# Tuning an antibody Fv against a DUF1659 protein

The target was a small DUF1659 domain-containing protein from Bacillales.

Target sequence: MAAFNFDSASLKISYVTGVNEQGKAIVTSKTYRNVRDNVEASVVLSVVQAIASLSRYDFLLAEKTETETVDA

The binder was an antibody Fv, numbered here sequentially along each chain rather than by an antibody scheme.

Starting design: VH: EVQLVQSGAEVKKPGSSVKVSCKASGGTFSDYIISWVRQAPGQGLEWMGVIFIAWGATNYAQKFQGRVTITADESTSTAYMELSSLRSEDTAVYYCARYFGHIGVLSSWGQGTLVTVSS VL: NFMLTQPHSVSESPGKTVTISCTRSSGSIRSNLVQWYQQRPGSAPTTVIYEENKRPSGVPDRFSGSIDSSSNSASLTISGLKTEDEADYYCQSSDVLDQALVFGGGTKLTVL

Structure prediction before any mutation:
């Protein structure tokens, strides 16, 4: 029976850092690699909010990307 | 209230490695963000790196990239900083410090660990 | 990345007011929050100002922090100086995206 197995995860955290002359948000992102398996969304938000409290940037969103392998 | 207690002073020879521990109490260790900061004799504070324990991720100052490894053991609520290829310039007091959860301020500092590198 | 520059030392008499500056080399001082730490000899640092102008519980109100956008700097002001204020003082800011902490070089405050 084939199964998916966790390989790796990353988190991309995006912030609004300004507004351009046309009124559109300027978004800046940072990617954190080697994130653990099974990190829950509530934990991600808690850490993101702790990081954001160090600046005046507005948190926009966090995106988790997982890679899994298929074994026979 | 969070407390950070560090391992004792160490004397090391050039070229060796040191691993300093930082045991936390008084909160939920997996939520901690811990930075390591050092201070050479008569010098200022120098940031070395950070660990996001909940994520398992680390970030290191460029100066220490390749020589520093920061880890954590959730079962013992202990963070570690290992510095390899020691030089006499690495003689310093090494501190661990925790951020205030969502406040993002270094609020809890360990007592410091003196590492002396001499031949 | 950026640097934070502080005067090497300042001195002032008991009862007077001192201001310690912290100037950011690139990017705006307002982009990231500024903290101030006090370090007495032989001790770990302790926080006296966080988030540019807030005091932790137990820090007297004669300690205050401010930001000046025109000079791209933060300032720690200590009024009613006491001899126990003699210490090293460090400003600190951070790079949110890398979670990198940046410390100023430190200022030795002498109370005459």
């Amino acid at each position: 029976m084939a199964a998916f197995n966790f390989d790796s995860a990353s988190l991309k955290i995006s912030y609004v850092t300004g507004v351009n002359e046309q009124g559109k948000a300027i978004v800046t992102s940072k990617t954190y690699r080697n994130v653990r398996d099974n990190v829950e969304a509530s934990v991600v938000l808690s850490v993101v909010q702790a990081i954001a409290s160090l600046s005046r940037y507005d948190f926009l969103l966090a995106e988790k990307t997982e890679t899994e392998t298929v074994d026979a | 209230e969070v407390q950070l207690v560090q391992s004792g002073a160490e004397v090391k020879k050039p070229g060796s490695s040191v691993k300093v521990s930082c045991k936390a109490s008084g909160g939920t260790f997996s939520d901690y963000i811990i930075s390591w900061v050092r201070q050479a004799p008569g010098q200022g504070l120098e940031w070395m790196g950070v660990i996001f324990i909940a994520w398992g991720a680390t970030n290191y100052a460029q100066k220490f990239q390749g020589r520093v490894t920061i880890t954590a053991d959730e079962s013992t609520s202990t963070a570690y900083m290992e510095l390899s290829s020691l030089r006499s310039e690495d003689t310093a007091v090494y501190y661990c410090a925790r951020y205030f959860g969502h406040i993002g301020v270094l609020s809890s500092w360990g007592q410091g660990t003196l590492v002396t590198v001499s031949s | 990345n950026f640097m934070l520059t502080q005067p090497h030392s300042v001195s002032e008499s008991p009862g007077k007011t001192v201001t310690i500056s912290c100037t950011r080399s690139s990017g705006s001082i307002r982009s990231n929050l500024v903290q101030w730490y006090q370090q007495r000899p032989g001790s770990a640092p302790t926080t006296v100002i966080y988030e540019e102008n807030k005091r932790p519980s137990g820090v007297p109100d004669r300690f205050s922090g401010s930001i000046d956008s025109s000079s791209n700097s933060a300032s720690l002001t200590i009024s009613g100086l006491k001899t126990e204020d003699e210490a090293d003082y460090y400003c600190q800011s951070s790079d949110v995206l890398d979670q990198a902490l940046v410390f100023g070089g430190g200022t030795k405050l002498t109370v005459l």

The site on the target comprised a helical stretch from V43 to L54, strand residues including L11, I13, T28, K30 and Y32, and loops carrying R36, S55, R56 and Y57. All structures and effects on binding described here were computed predictions, not measurements. Each variant was built from, and compared with, the best design so far, called the incumbent.

## 1. Light-chain R30D

With light-chain R30D, predicted affinity decreased relative to the starting design. The change reversed a charge in CDR-L1, but neither design could be placed reliably on the target, so contacts could not explain the loss.

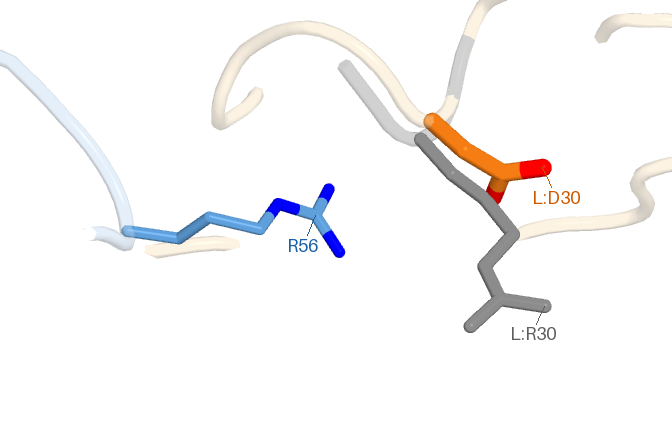
Light-chain R30D near target R56, with the old binder laid onto the new pose, the old side chain gray, the new one orange and the target residue blue. Each close-up shows one of several predicted models, with close polar atoms joined by dashes; the text follows the consensus of the predictions, so the two can differ.

## 2. Light-chain R30G

The light-chain R30G form was predicted to grip the target about as tightly as the start. Glycine hydrogen-bonded to target R56 through its backbone, an interaction that needs no side chain. The arginine apparently contributed little, but the start remained the incumbent.

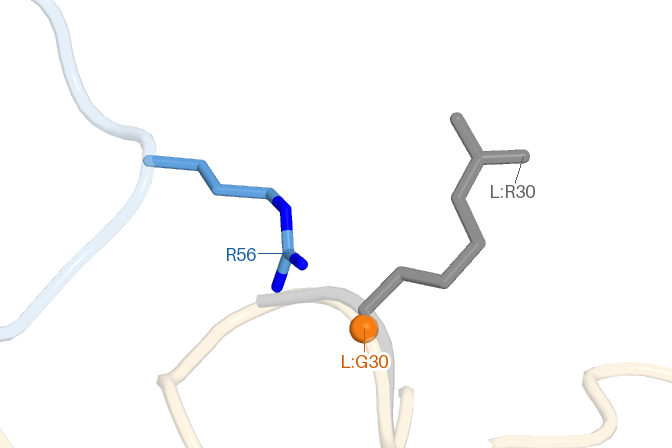
Light-chain R30G beside target R56.

## 3. Heavy-chain I103S + light-chain S31E + S94F

Making heavy-chain I103S + light-chain S31E + S94F improved modelled binding, and this variant became the incumbent.

A defined pose replaced the uncertain one. The backbone of heavy-chain S103 hydrogen-bonded to target S53. Light-chain E31 paired its backbone with that of target R56 and both bonded to and lay against Y57. Light-chain F94 met target L54, a natural partner for a nonpolar ring. No single change could be given the credit.

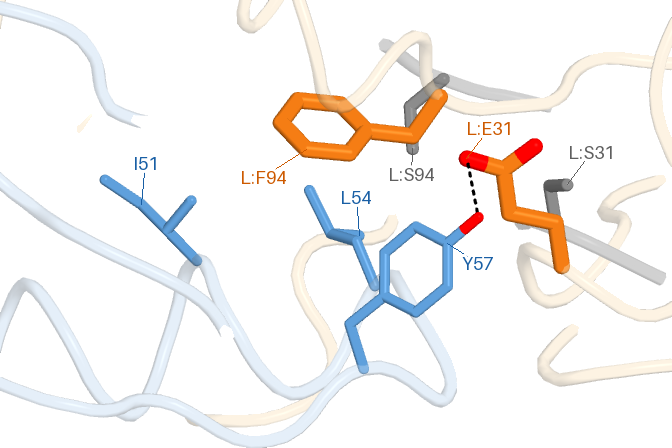
Light-chain S31E + S94F with target I51, L54 and Y57.

## 4. Heavy-chain A57L + N59Q + G104M

With heavy-chain A57L + N59Q + G104M, computed affinity fell below the incumbent's, and the pose became uncertain.

Heavy-chain N59 had hydrogen-bonded to target K30, while A57 had grazed the target's Y32 to V35 segment and G104 its helix. All three replacements were larger, so crowding was a plausible cause.

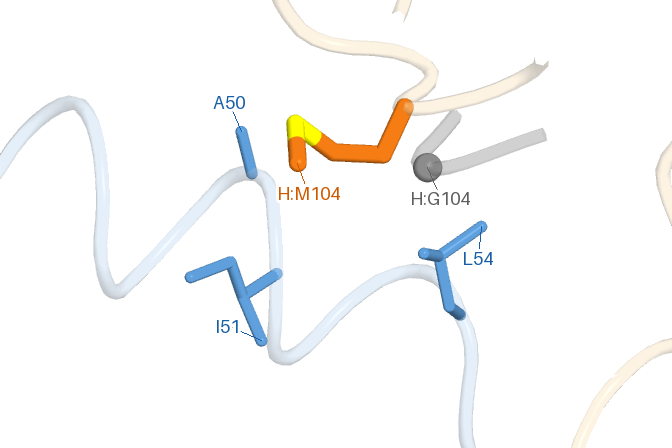
Heavy-chain G104M with target A50, I51 and L54.

## 5. Heavy-chain W55R + H102S + light-chain Q99L

The heavy-chain W55R + H102S + light-chain Q99L form was predicted to grip far less tightly and had no dependable pose.

Heavy-chain W55 had nestled among target L11, I13, Y32, V44, V47, V48 and I51, a hydrophobic pocket ill suited to a charged arginine. Light-chain Q99 had hydrogen-bonded to target Y32, which a leucine side chain cannot do, and heavy-chain H102 had made a backbone bond to target S53. The tryptophan was the likeliest major loss, although it was not tested alone.

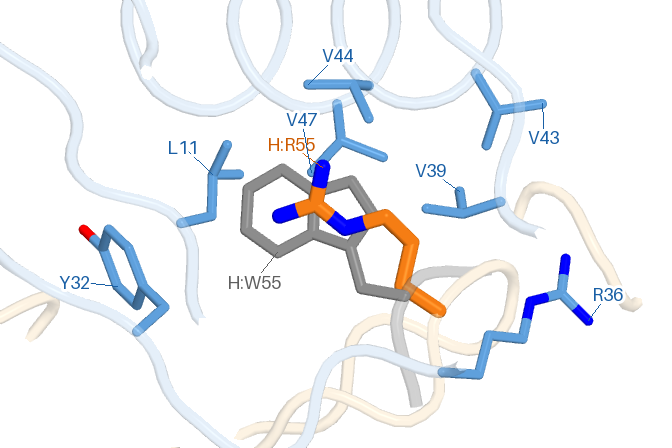
Heavy-chain W55R among target L11, Y32, R36, V44 and V47.

## 6. Heavy-chain F52Y + A54Y + G101W

Introducing heavy-chain F52Y + A54Y + G101W severely compromised predicted binding and left the pose unresolved.

Heavy-chain F52 had rested against target Y32 and I51, heavy-chain A54 had made a backbone bond to target R36, and heavy-chain G101 had brushed target A50. The interface probably could not accommodate two large new rings together with a hydroxyl near nonpolar surface.

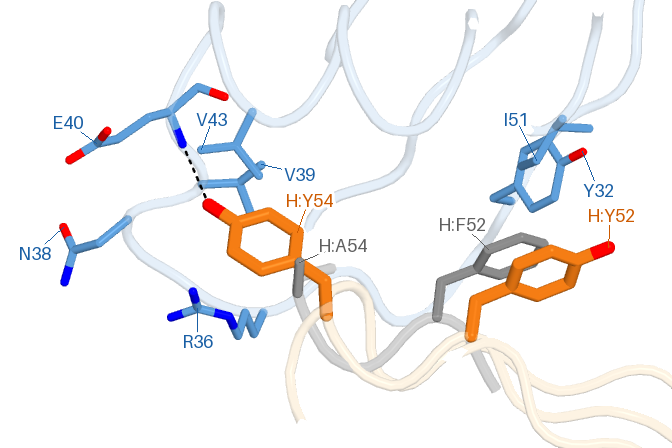
Heavy-chain F52Y + A54Y with target Y32, R36, V39, V43 and I51.

## 7. Heavy-chain A54V + W55Y + light-chain E31D

For heavy-chain A54V + W55Y + light-chain E31D, expected affinity decreased relative to the incumbent.

Light-chain D31 preserved the glutamate's contacts, and heavy-chain V54 added packing against target V43 and V47. Heavy-chain Y55 kept the backbone bond to target R36 and reached V35, but lost I13, Y32, V47, V48 and I51. Poorer filling of the pocket may have outweighed new contacts here and elsewhere, though the valine could also have cost something.

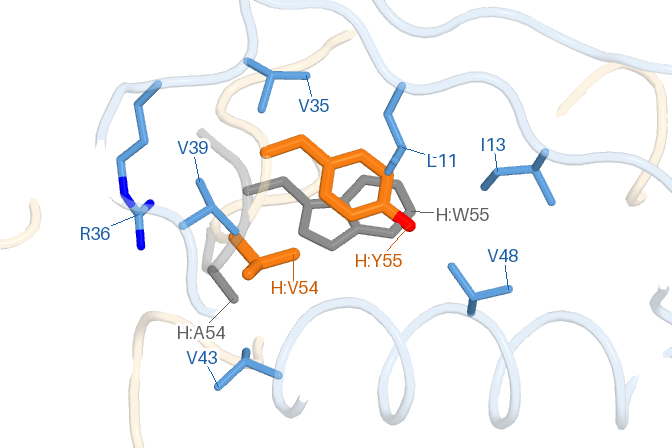
Heavy-chain A54V + W55Y with target L11, I13, V35, R36, V43 and V48.

## 8. Light-chain L97K

The light-chain L97K form was predicted to grip far more tightly and became the incumbent.

Lysine lay against target T28, as leucine had. Elsewhere, light-chain E31 and N32 gained hydrogen bonds to target S55, and the backbone of heavy-chain H102 switched from target S53 to A50. Lysine can pack with its hydrocarbon stem while leaving its charge in water, which may have suited this position, but the local contacts did not explain so large a gain.

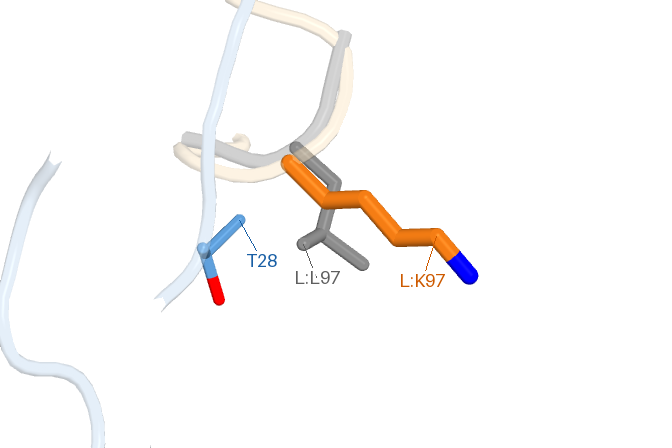
Light-chain L97K beside target T28.

## 9. Heavy-chain A54F

Making heavy-chain A54F greatly weakened modelled binding.

Phenylalanine retained the backbone bond to target R36 and added contact with V43, while heavy-chain E74 gained a salt bridge to target R36. Across the interface, however, light-chain E31 and N32 lost their bonds to target S55. The bulky ring may have altered how the whole Fv sat.

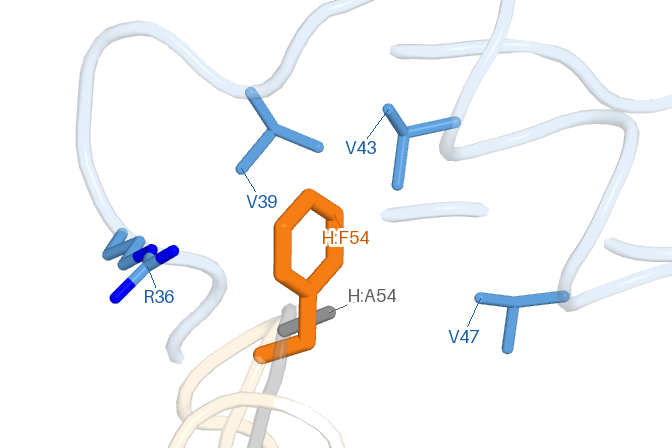
Heavy-chain A54F with target R36, V39, V43 and V47.

## 10. Heavy-chain A54V

With heavy-chain A54V alone, predicted affinity decreased relative to the incumbent.

Valine likewise kept the bond to target R36 and touched V43, while light-chain E31 lost its bond to target S55. The penalty was milder than with phenylalanine, suggesting limited room at this position. Both earlier combinations that enlarged it had also fared poorly.

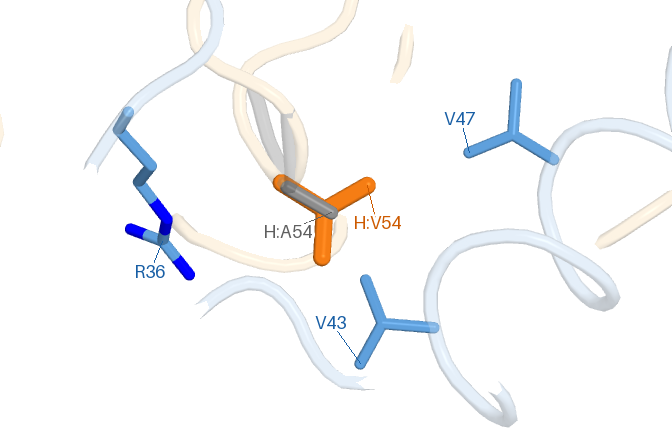
Heavy-chain A54V with target R36, V43 and V47.

## 11. Heavy-chain H102S + G104S + light-chain R30G

The heavy-chain H102S + G104S + light-chain R30G form was computed to hold the target far less tightly.

Heavy-chain H102 had bonded to the target backbone at S46 and A50, and heavy-chain G104 to target A50 and S53. Their replacements offered only a backbone bond to S53 and packing against L54, respectively. Since light-chain R30G had been neutral in the starting design, a looser fit of CDR-H3 against the helix was the likelier cause.

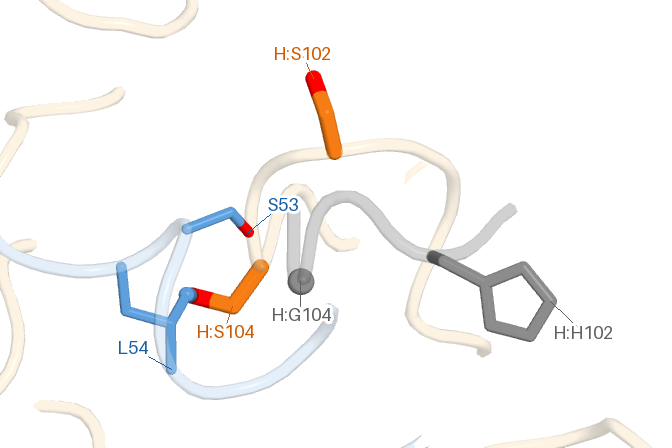
Heavy-chain H102S + G104S near target S53 and L54, with the old binder laid onto the new pose.

## 12. Heavy-chain I33L + F52W + light-chain Q99S

Introducing heavy-chain I33L + F52W + light-chain Q99S badly compromised expected binding.

Heavy-chain L33 lost isoleucine's faint contact with the helix, while heavy-chain W52 met the same target residues as phenylalanine. Light-chain S99 still bonded to target Y32 but no longer reached K30. New interactions with target R36 accompanied losses at Y32 and S55, suggesting a shifted fit that could not be traced to one change.

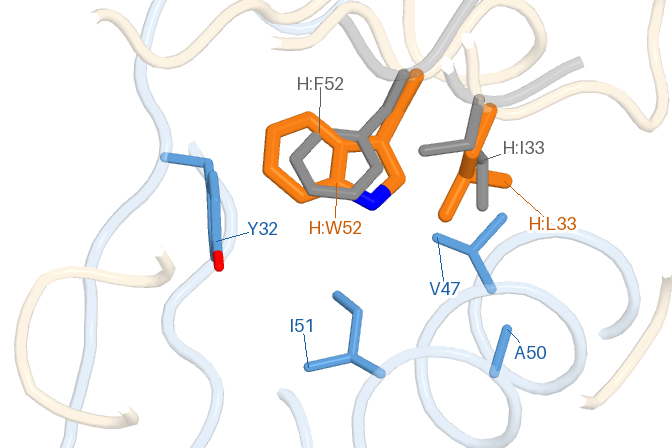
Heavy-chain I33L + F52W with target Y32, V47, A50 and I51.

## 13. Heavy-chain N59L

With heavy-chain N59L, predicted affinity fell far below the incumbent's.

Leucine lay against target K30 and Y32 but could not reproduce asparagine's hydrogen bond to K30. Heavy-chain H102 also lost its backbone bond to target A50. Depriving the charged lysine of a polar partner probably cost more than nonpolar contact could repay.

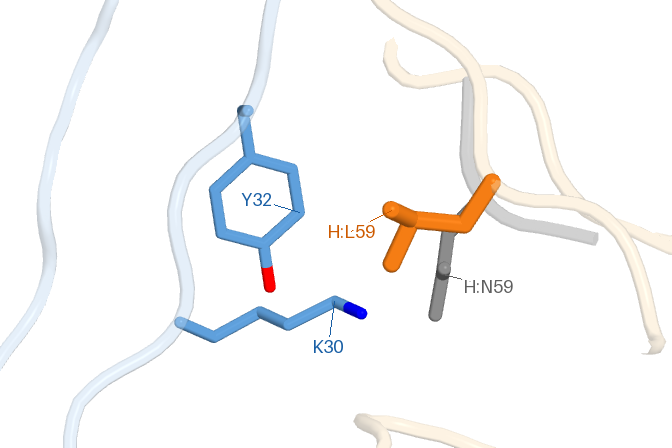
Heavy-chain N59L with target K30 and Y32.

## 14. Heavy-chain N59D

The heavy-chain N59D form was predicted to grip less tightly than the incumbent.

Aspartate formed a salt bridge with target K30 and stayed against Y32, so the local contacts did not explain the decline. Elsewhere, backbone bonds to target A50 and S55 disappeared and one to S53 formed. Stripping water from a carboxylate is costly, which may be why a neutral amide served better.

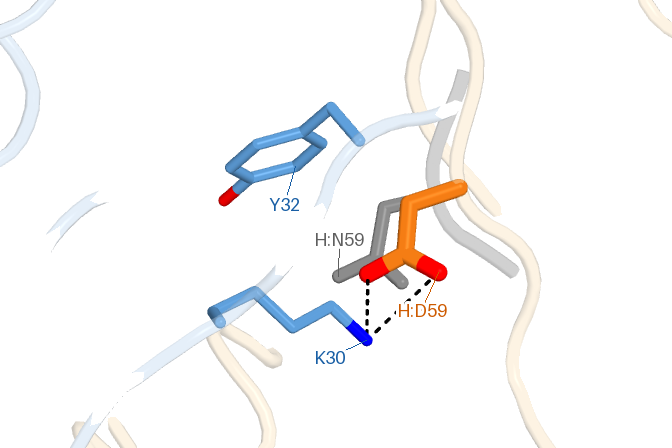
Heavy-chain N59D with target K30 and Y32.

## 15. Light-chain Q92F

Making light-chain Q92F sharply impaired modelled binding.

Glutamine had only skimmed target L54, and phenylalanine made no lasting contact. Packing shifted in both chains, and light-chain E31 and N32 lost their bonds to target S55. The effect was probably indirect, with the glutamine at the base of CDR-L3 helping to support the binding loops.

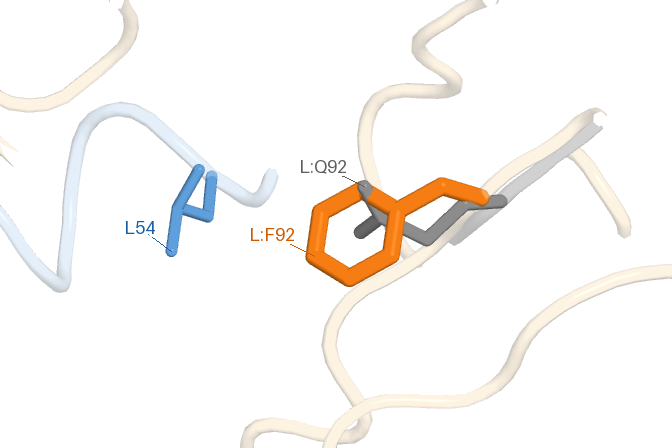
Light-chain Q92F near target L54.

## 16. Light-chain D98S

With light-chain D98S, computed affinity roughly matched that of the incumbent, which was retained.

Both residues made only glancing contact with target K30, so the negative charge apparently mattered little. Heavy-chain H102 lost its backbone bond to target A50 without evident cost.

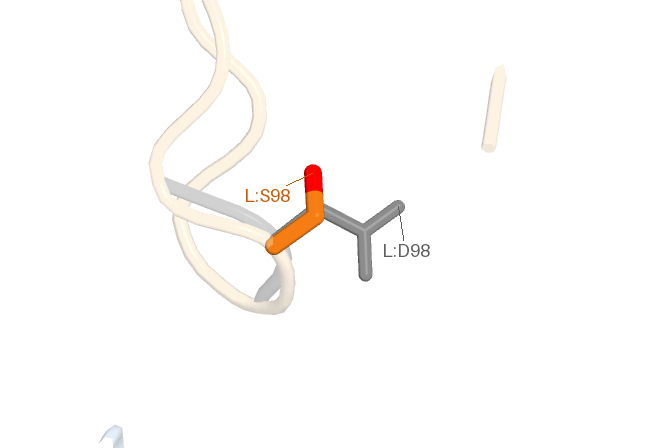
Light-chain D98S, with no target residue close enough to be drawn.

## 17. Heavy-chain W55G + light-chain E31R + F94S

The heavy-chain W55G + light-chain E31R + F94S form was predicted to grip far less tightly and could not be placed with confidence.

Glycine removed the ring that had filled the hydrophobic pocket, and serine removed the one covering target I51 and L54. Arginine replaced a glutamate that had engaged target S55 to Y57, bringing positive charge near R56. Any of these could have contributed.

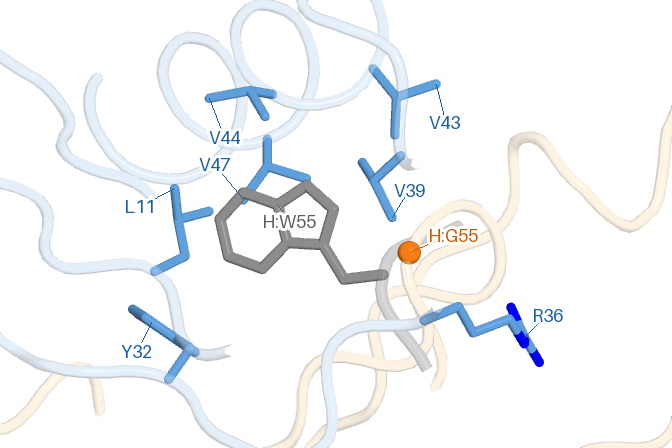
Heavy-chain W55G among target L11, Y32, R36, V44 and V47.

## 18. Light-chain N32S

Introducing light-chain N32S improved predicted binding, and the change was kept.

Serine stayed against target S55 but gave up the hydrogen bond. The backbone bonds from light-chain E31 to target S55 and from heavy-chain H102 to target A50 also vanished, while heavy-chain W55 regained contact with target I51. The smaller residue may have let the Fv settle better. Those bonds were evidently dispensable, so their loss alone was unlikely to explain earlier declines.

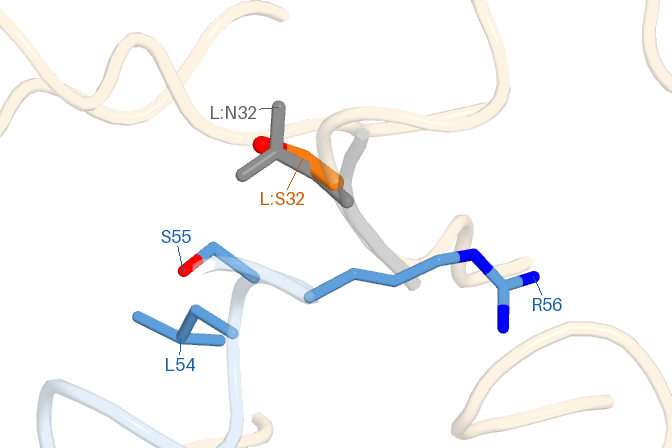
Light-chain N32S with target L54, S55 and R56.

## The final design and what the target favored

The best design carried heavy-chain I103S and light-chain S31E + N32S + S94F + L97K. It was predicted to bind far better than the start, with a confidently modelled interface.

Final design: VH: EVQLVQSGAEVKKPGSSVKVSCKASGGTFSDYIISWVRQAPGQGLEWMGVIFIAWGATNYAQKFQGRVTITADESTSTAYMELSSLRSEDTAVYYCARYFGHSGVLSSWGQGTLVTVSS VL: NFMLTQPHSVSESPGKTVTISCTRSSGSIRESLVQWYQQRPGSAPTTVIYEENKRPSGVPDRFSGSIDSSSNSASLTISGLKTEDEADYYCQSFDVKDQALVFGGGTKLTVL

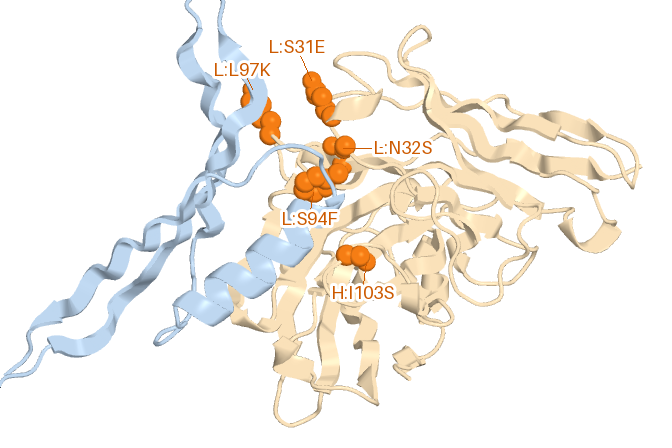
The final complex, with the target pale blue, the binder pale orange and the side chains that differ from the start as orange spheres.

The predictions favored aromatic side chains on the target's hydrophobic surface. Heavy-chain W55 filled the pocket between strands and helix, heavy-chain F52 covered target Y32, V47 and I51, and light-chain F94 covered target I51 and L54. Beside them, target K30 and Y32 were best served by neutral amides, most clearly heavy-chain N59 and possibly light-chain Q99.

Small residues were favored where the binder's backbone bonded to the target: heavy-chain A54 at target R36 and, on evidence from combined changes only, heavy-chain S103 and G104 at target S53. Along the target's L54 to Y57 stretch, the preferred light chain offered backbone bonds from R30, E31 and L33, a compact S32, and a salt bridge from E52 to target R56. Near target T28, lysine was strongly preferred to leucine at light-chain position 97.

The predictions argued against enlarging heavy-chain A54, making heavy-chain N59 nonpolar or acidic, and putting phenylalanine in place of light-chain Q92. Every combination that replaced heavy-chain W55 also lost ground. An added contact or salt bridge did not by itself signal tighter predicted binding, which appeared to depend more on the fit of both chains together.